Reshaping a minibinder for a DUF7683 protein

The surface this binder covers is a stretch of beta strands and neighboring loops, where exposed aromatic and other hydrophobic side chains lie among acidic ones. It belongs to a DUF7683 domain-containing protein from Bacteroidota, and the sequence used may be just one domain of that protein.

Target sequence: METEVQRLISWFDKETDSLISEYNIEVLISLDELKTIFDPYPDDPLMYMVYDISPEIGVSLNKYFPFSFDFEKYSYQLDCFTAGT

The binder has 68 residues and meets the target with two helices and the loop between them.

Starting design: SELEEEFEALTDRIRFQLLEQYTEEVRRIKRRGVGPKAAIQAIRQEFREEARRVLAELREMLEEAERR

Predicted structure:
């Protein structure tokens, strides 16, 4: 099951709402670790939904991998897609 | 119980099937560019509502089966 999805961070320009880029984090952090950080919805036990990344969540993610957040300029989300696509 | 185990397995399969549909829609929106965050939020809400409805129906079926 865990090898069937890939998880990533997506970010968007706050003024234009345009997608800026994506960063695949599948090999950098596990689902169990993500569940500790995001406290996922009860009806989404495998974290298949899209989750907003707050500044507090960003600090927690940085404990696992380096990433330069700029919450003044961008909105960030955790997302996933089915593997092989 | 055995019935509950079967419903949990069915529930998991349904969640994955819905994820496949949801993922394809989100990818399509991201490839289009401008305005994707609001569109993704709308699809997220639709996906959650559909999942809740389907799983509530399955829960009801389980409870009815256990009453017999």
């Amino acid at each position: 099951m865990e090898t069937e999805v890939q998880r990533l961070i997506s970010w968007f320009d706050k003024e234009t709402d345009s997608l800026i880029s994506e960063y695949n984090i599948e090999v950098l952090i596990s689902l169990d670790e993500l569940k500790t950080i995001f406290d996922p919805y009860p009806d989404d036990p495998l974290m298949y939904m899209v989750y907003d990344i707050s500044p507090e969540i960003g600090v927690s993610l940085n404990k696992y991998f380096p990433f330069s957040f700029d919450f003044e300029k961008y909105s960030y989300q955790l997302d996933c897609f089915t593997a092989g696509t | 119980s055995e019935l509950e185990e079967e419903f949990e397995a069915l529930t998991d399969r349904i969640r994955f099937q819905l994820l496949e549909q949801y993922t394809e829609e989100v990818r399509r929106i991201k490839r289009r560019g401008v305005g994707p965050k609001a569109a993704i939020q709308a699809i997220r809400q639709e996906f959650r509502e559909e999942a809740r409805r389907v799983l509530a129906e399955l829960r009801e079926m389980l409870e009815e089966a256990e009453r017999r």

At the start, the binder's first helix lies against the target's Tyr48, Phe81 and Thr82, its loop reaches the target's Phe12 and Asp17, and its second helix covers the target's Met49 and Val50. All structures here are predictions, and each change in binding reflects how a computer model rates that variant's interface, with nothing measured. Each design applies swaps chosen by a script to the running best.

Q: What does F16N, in the binder's first helix, do?

A: Predicted affinity falls, and the swap is dropped. The binder's Phe16 rests against the target's Glu4, Tyr48 and Thr82, and a small, polar asparagine probably cannot replace that broad ring. The new complex is too uncertain for its contacts to be read.

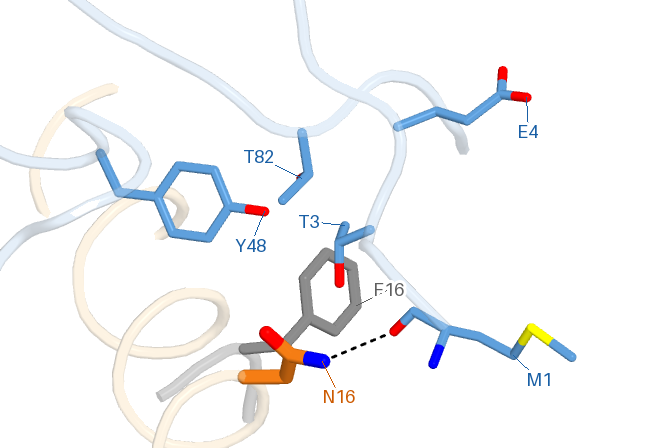
F16N beside the target's Glu4, Tyr48 and Thr82, with the old side chain gray, the new one orange and target residues blue. Each close-up shows one of several predicted models, with close polar atoms joined by dashes; a bond that most other predictions lack is treated as absent in the text.

Q: What about F16Y together with R44K in the second helix?

A: The calculation has no real preference, so the running best stays. Tyrosine keeps the ring's contacts, reaches the target's Val5 and hydrogen-bonds to the backbone of its Glu4. Lysine trades contact with target Met49 for a salt bridge to Asp79 and hydrogen bonds to the Tyr48 and Cys80 backbones. The extra bonds bring no net benefit.

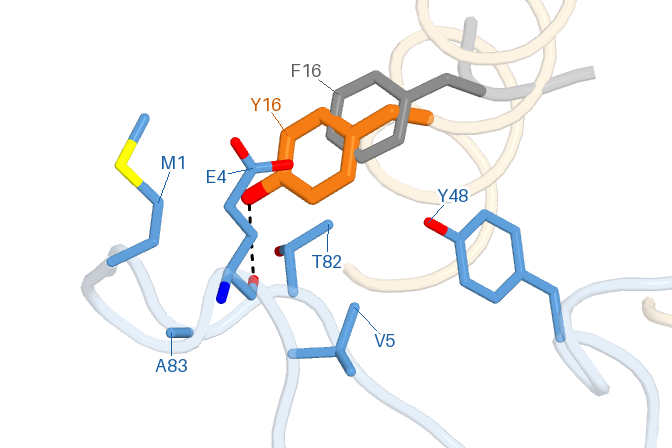
F16Y with the target's Glu4, Val5, Tyr48 and Thr82.

Q: How do L19N in the first helix and R48E in the second fare?

A: The modelled interface deteriorates, and neither is kept. Asparagine retains leucine's contact with target Tyr48 and adds a hydrogen bond to the Cys80 backbone. Glutamate still touches target Met49 but loses arginine's contact with Tyr41 and salt bridge to Asp43. Charge repulsion or the cost of burying a polar group could be responsible.

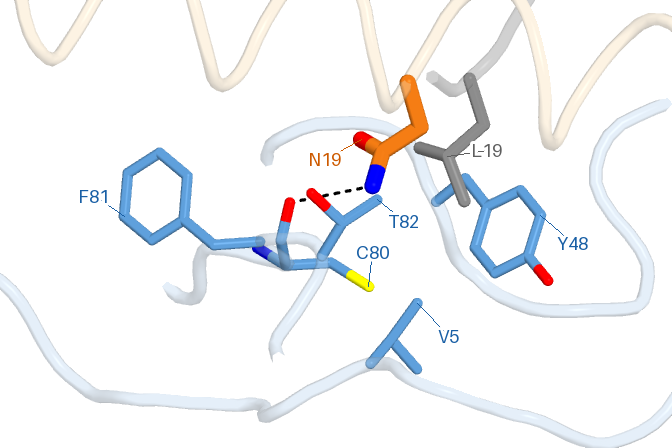
L19N with the target's Tyr48, Cys80 and Phe81.

Q: What happens with R15S and F16L, neighbors in the first helix?

A: Predicted affinity falls sharply, and the pair is discarded. The binder's Arg15 lies against target Pro45, beside the patch that the binder's Phe16 covers. Shrinking both side chains plausibly removes too much packing, though the variant cannot be placed reliably and neither swap can be singled out.

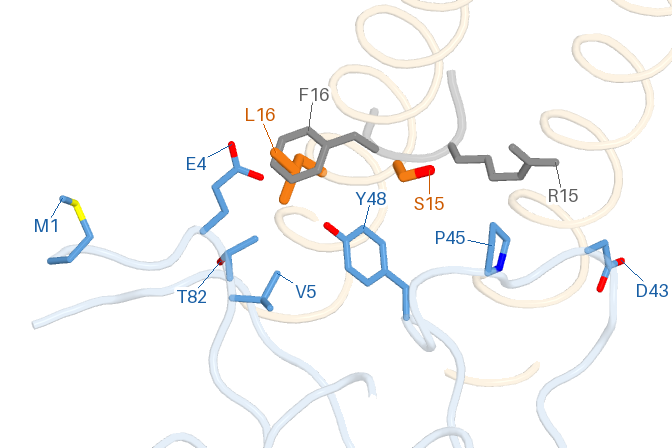
R15S and F16L with the target's Glu4, Pro45, Tyr48 and Thr82.

Q: How does L19V do alone?

A: It is disfavored by the calculation, so leucine stays. The binder's Leu19 touches target Tyr48, whereas the valine design has no dependable binding arrangement. Valine is shorter and, like asparagine, less suited to a helix, which may explain the loss.

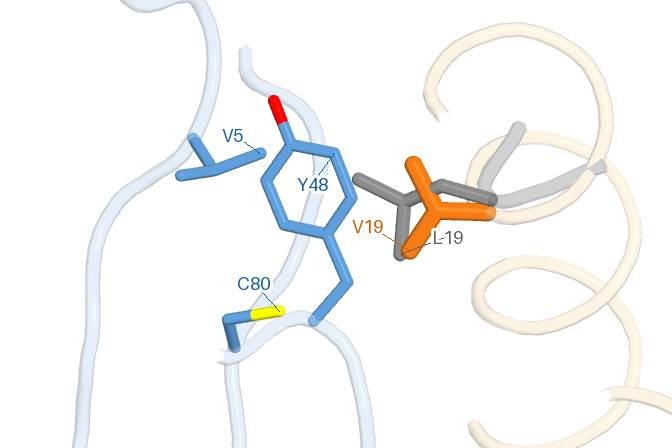
L19V with the target's Val5, Tyr48 and Cys80.

Q: What comes of F16W with T23L, both in the first helix?

A: Predicted affinity falls, leaving the running best unchanged. The binder's Thr23 normally sits against target Phe81, and its Phe16 against target Glu4, Tyr48 and Thr82. Either bulkier replacement might crowd this face, but the model is too unsure of the binder's placement to show it.

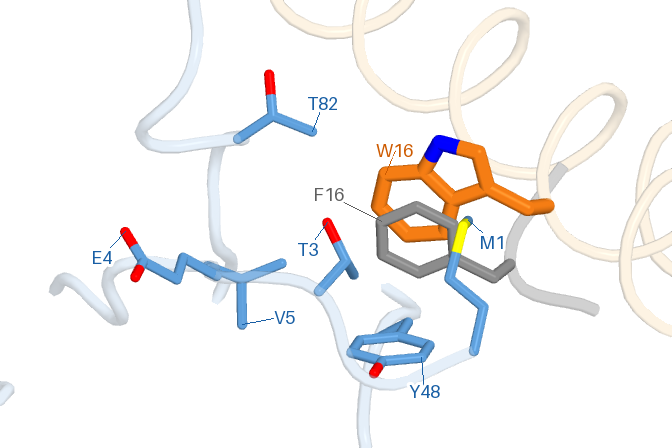
F16W with the target's Glu4, Val5, Tyr48 and Thr82.

Q: What does P36T do in the binder's loop?

A: The modelled interface improves, making this the running best. Proline touches the target's Phe12 and Asp17, while threonine touches only Asp17. Nearby, backbone-to-backbone hydrogen bonds form from binder Gly35 to target Leu19 and from binder Lys37 to target Asp17. Removing proline's rigid ring may let the loop settle into this pairing, apparently outweighing the bonds that binder Lys30 loses to target Ser10 and Asp79.

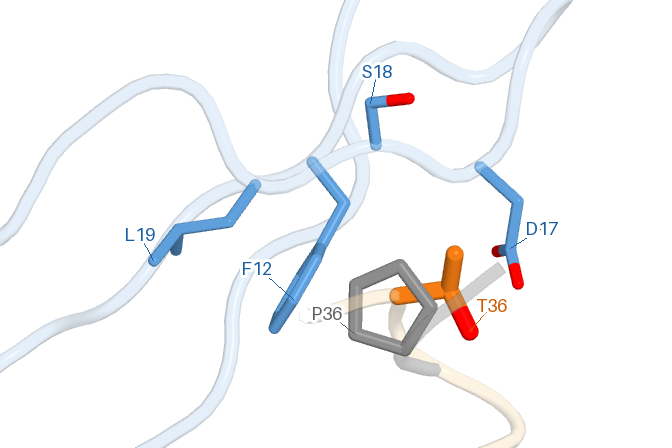
P36T with the target's Phe12, Asp17, Ser18 and Leu19.

Q: How does R48K fare in the second helix?

A: Predicted affinity holds about level, and arginine stays. Lysine keeps contact with target Met49 but gives up Tyr41 and the Asp43 salt bridge, while binder Arg52 settles against target Asp43 and Met49. That particular salt bridge seems dispensable.

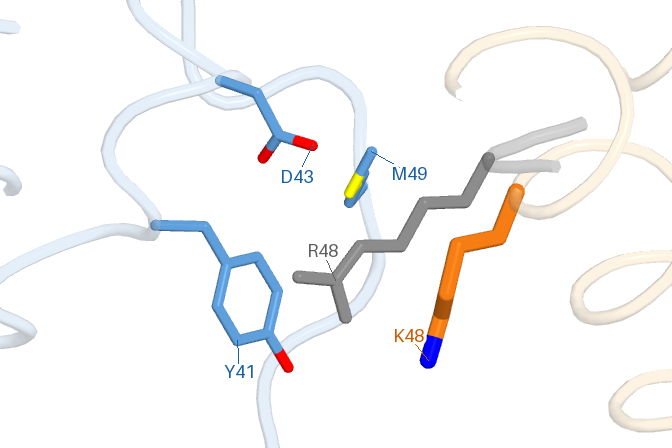
R48K with the target's Tyr41, Asp43 and Met49.

Q: And R52Y, one turn farther along?

A: The calculation rates it about the same, so it is not adopted. The binder's Arg52 forms a salt bridge with target Asp43, and tyrosine finds no lasting contact in its place. The bridge probably contributes little, as is common where water competes for the charges.

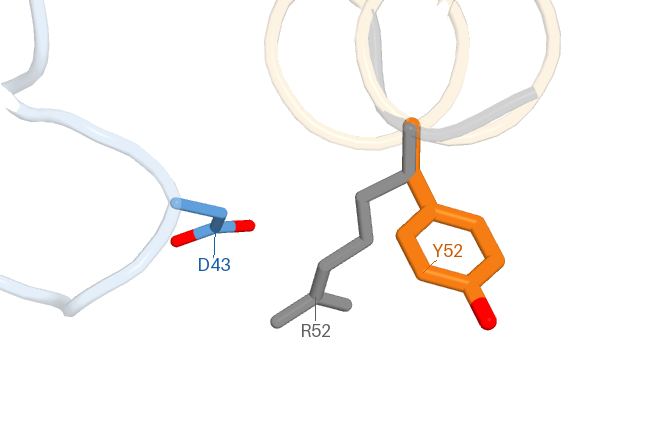
R52Y with the target's Asp43.

Q: What is the effect of G35L in the loop?

A: Predicted affinity rises sharply, and this becomes the running best. Leucine preserves glycine's backbone hydrogen bond to target Leu19 and adds side-chain packing against that same residue. Binder Lys30 loses contact with target Leu19, as does binder Ile40 with target Phe12. The new hydrophobic contact likely drives the gain, perhaps helped by a less flexible loop.

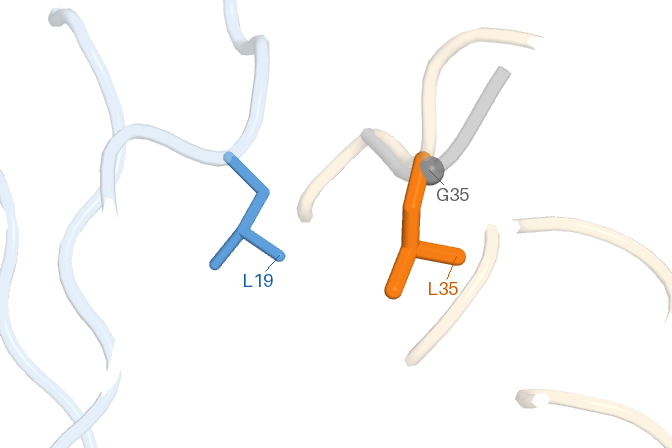
G35L with the target's Leu19.

Q: What does Y22K do in the first helix?

A: The modelled interface deteriorates badly, so tyrosine stays. The binder's Tyr22 lies against target Asp79 and Phe81 and hydrogen-bonds to Asp79. Lysine still touches Phe81, forms a salt bridge with Asp79 and bonds to the target's Tyr48 and Cys80 backbones. However, binder Arg44 already uses those polar partners, and now loses its Tyr48 bond and Met49 contact. Two positive charges may be competing for one site, with an aromatic ring lost as well.

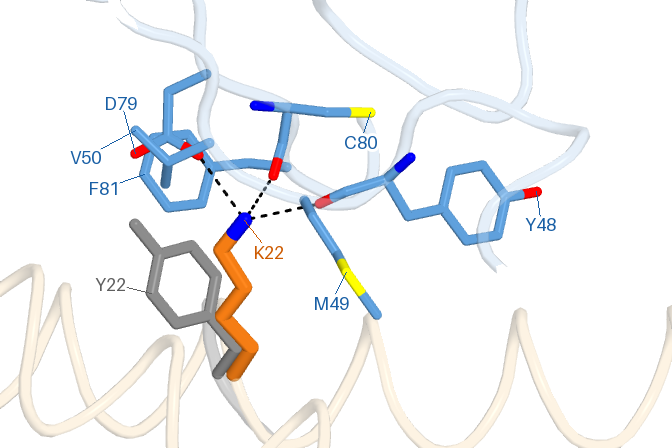
Y22K with the target's Tyr48, Asp79, Cys80 and Phe81.

Q: What about T36D and K37G, where the loop meets the second helix?

A: The calculation disfavors the pair, and both are dropped. Aspartate only grazes target Asp17, which threonine rests against. Glycine keeps the backbone pairing with Asp17 but loses lysine's contacts with target Phe12, Ser75 and Gln77 and its salt bridge to Asp52. Both the lost packing and the added negative charge near acidic residues could hurt.

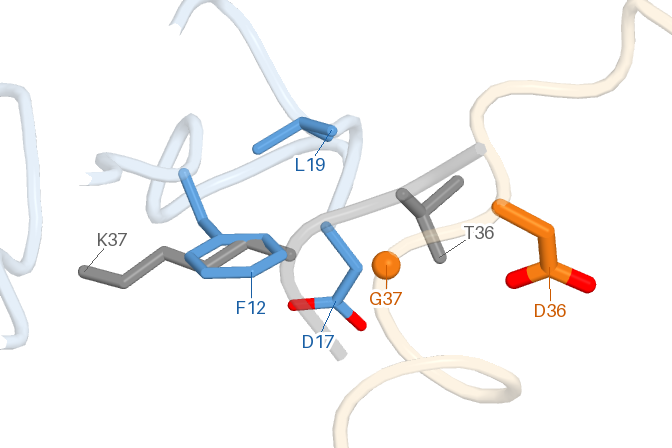
T36D and K37G with the target's Phe12, Asp17 and Leu19, the old binder overlaid on the new pose.

Q: How does R44K do on its own?

A: Predicted affinity hardly moves, and the running best stands. Lysine reproduces what arginine does here, bonding to the target's Tyr48 and Cys80 backbones, covering Met49 and Val50, and pairing with Asp79. The two long, positive side chains appear interchangeable.

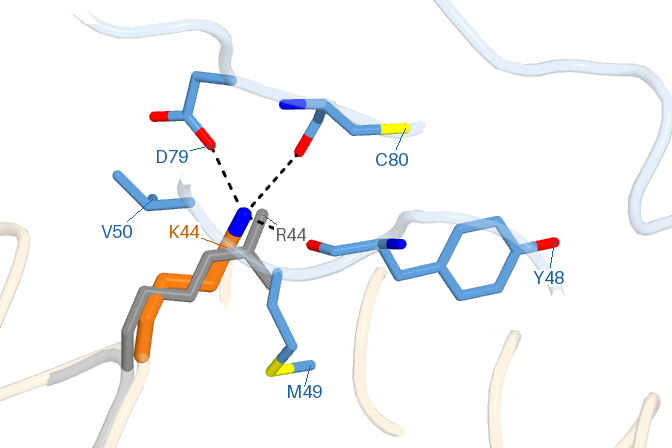
R44K with the target's Tyr48, Met49, Val50, Asp79 and Cys80.

Q: And R44Q at the same position?

A: The modelled interface is about as good as before, and arginine remains. Glutamine loses the salt bridge and both backbone bonds but still lies against target Met49 and Val50. This suggests that the position does not need a charge.

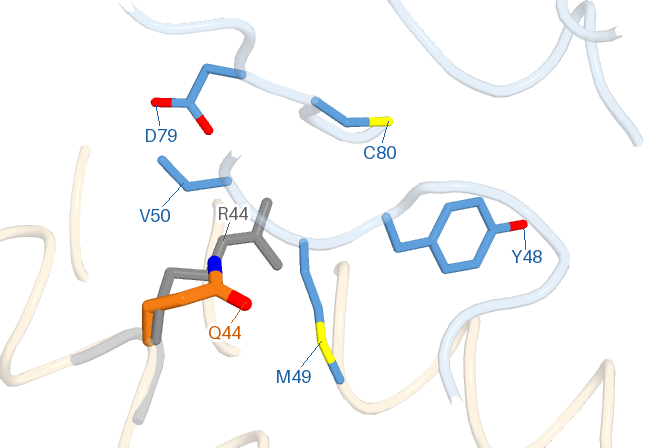
R44Q with the target's Met49, Val50 and Asp79.

Q: What happens with R48F in the second helix?

A: Predicted affinity falls, so the swap is set aside. Phenylalanine touches target Met49 but loses Tyr41 and the Asp43 salt bridge. Lysine gives up those same contacts without penalty in the earlier design, so the difference may lie in keeping a positive charge near this acidic target loop.

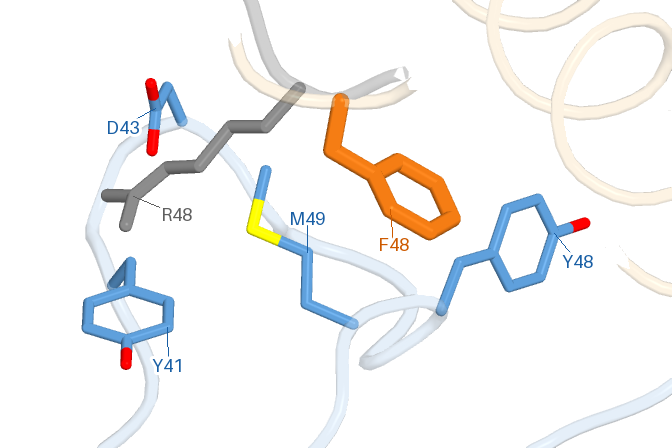
R48F with the target's Tyr41, Asp43 and Met49.

Q: How does R48K fare now that the binder carries Leu35?

A: The calculation is again indifferent, and arginine is retained. Lysine only brushes target Asp43, without arginine's salt bridge or its contacts with Tyr41 and Met49. This fits the idea that charge matters more here than exact contacts.

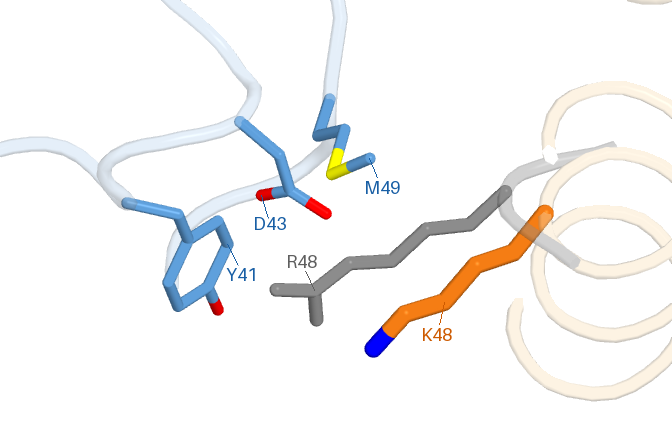
R48K beside the target's Tyr41, Asp43 and Met49.

Q: What do R44M and A51L do together in the second helix?

A: The pair is favored by the calculation and joins the running best. Methionine gives up arginine's polar bonds while staying against target Met49 and Val50. Leucine lightly touches target Asp43 and Met49, where alanine has no steady contact. Binder Phe47 gains contact with target Met49 and binder Ile40 with target Phe12, though binder Tyr22 lets go of target Asp79. A more hydrophobic cover for Met49 may explain the gain, but neither swap is tested alone.

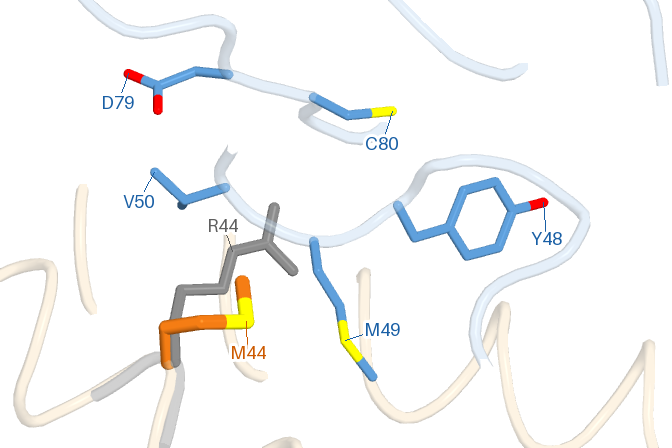
R44M with the target's Met49, Val50 and Asp79.

Q: What does A38S do near the start of the second helix?

A: Predicted affinity is essentially unchanged, so alanine stays. Serine keeps the hydrogen bond from its backbone to target Asp17 and adds another through its hydroxyl. Meanwhile, binder Lys37 loses a bond to Asp17, so the changes may cancel.

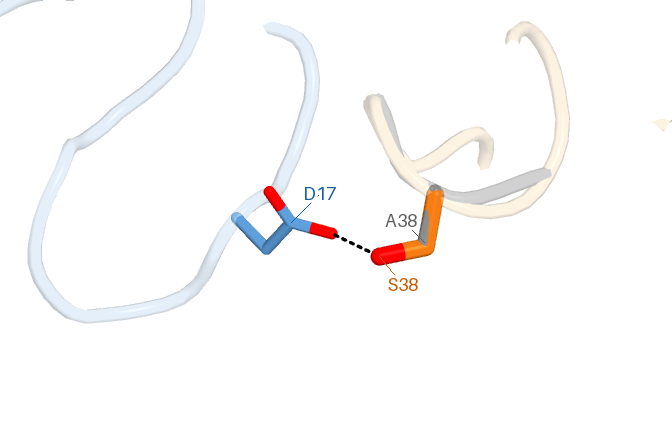
A38S with the target's Asp17.

Q: What comes of F16Y with M44K, one in each helix?

A: The modelled interface deteriorates, and neither is carried forward. Tyrosine gains contact with target Thr3 and a bond to the Glu4 backbone but loses Met1 and Tyr48. Lysine keeps methionine's contacts and adds bonds to target Asp79 and the Tyr48 backbone. Since the same two residues are neutral when they replace phenylalanine and arginine, losing methionine may be the cost, though tyrosine could share the blame.

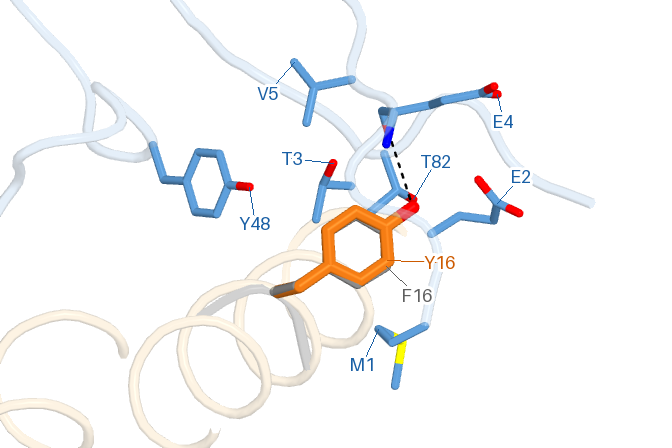
F16Y with the target's Met1, Thr3, Glu4, Val5, Tyr48 and Thr82.

The best design overall carries G35L, P36T, R44M and A51L. Its interface is modelled with confidence, and the calculation favors it far above the start.

Final design: SELEEEFEALTDRIRFQLLEQYTEEVRRIKRRGVLTKAAIQAIMQEFREELRRVLAELREMLEEAERR

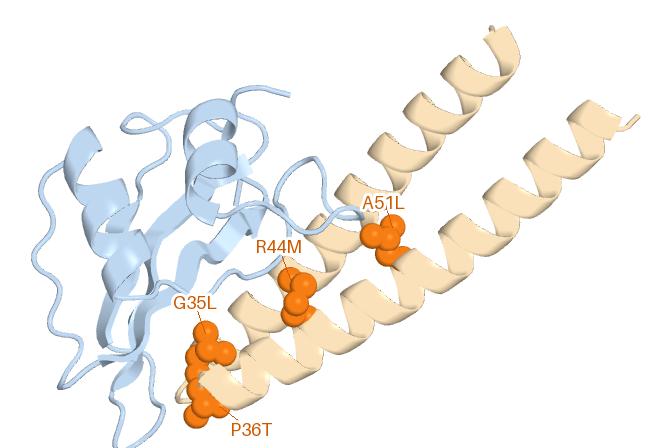
The whole final complex, with the target pale blue, the binder pale orange and side chains that differ from the start as orange spheres.

In the binder's first helix, the predictions favor keeping Phe16 and Leu19 against the target's Tyr48 and Thr82, and Tyr22 against its Phe81. In the binder's loop, they favor a backbone that pairs with target Asp17 and Leu19, with hydrophobic leucine at position 35 and threonine rather than proline at 36. In the second helix, they favor retaining Lys37 by target Phe12 and Asp52, and a positive side chain at 48. Methionine at 44 and leucine at 51 are favored as a pair around target Met49, while binder positions 38 and 52 tolerate the swaps tried.

The calculation argues against asparagine at binder position 16, valine at 19, lysine at 22 and phenylalanine at 48. Paired swaps also cast doubt on leucine or tryptophan at 16, and on acidic residues near the target's Asp17 and Asp43. Extra side-chain hydrogen bonds and salt bridges repeatedly bring no predicted gain. What the predictions favor on this surface is well-fitted hydrophobic packing, supported by backbone pairing at the loop.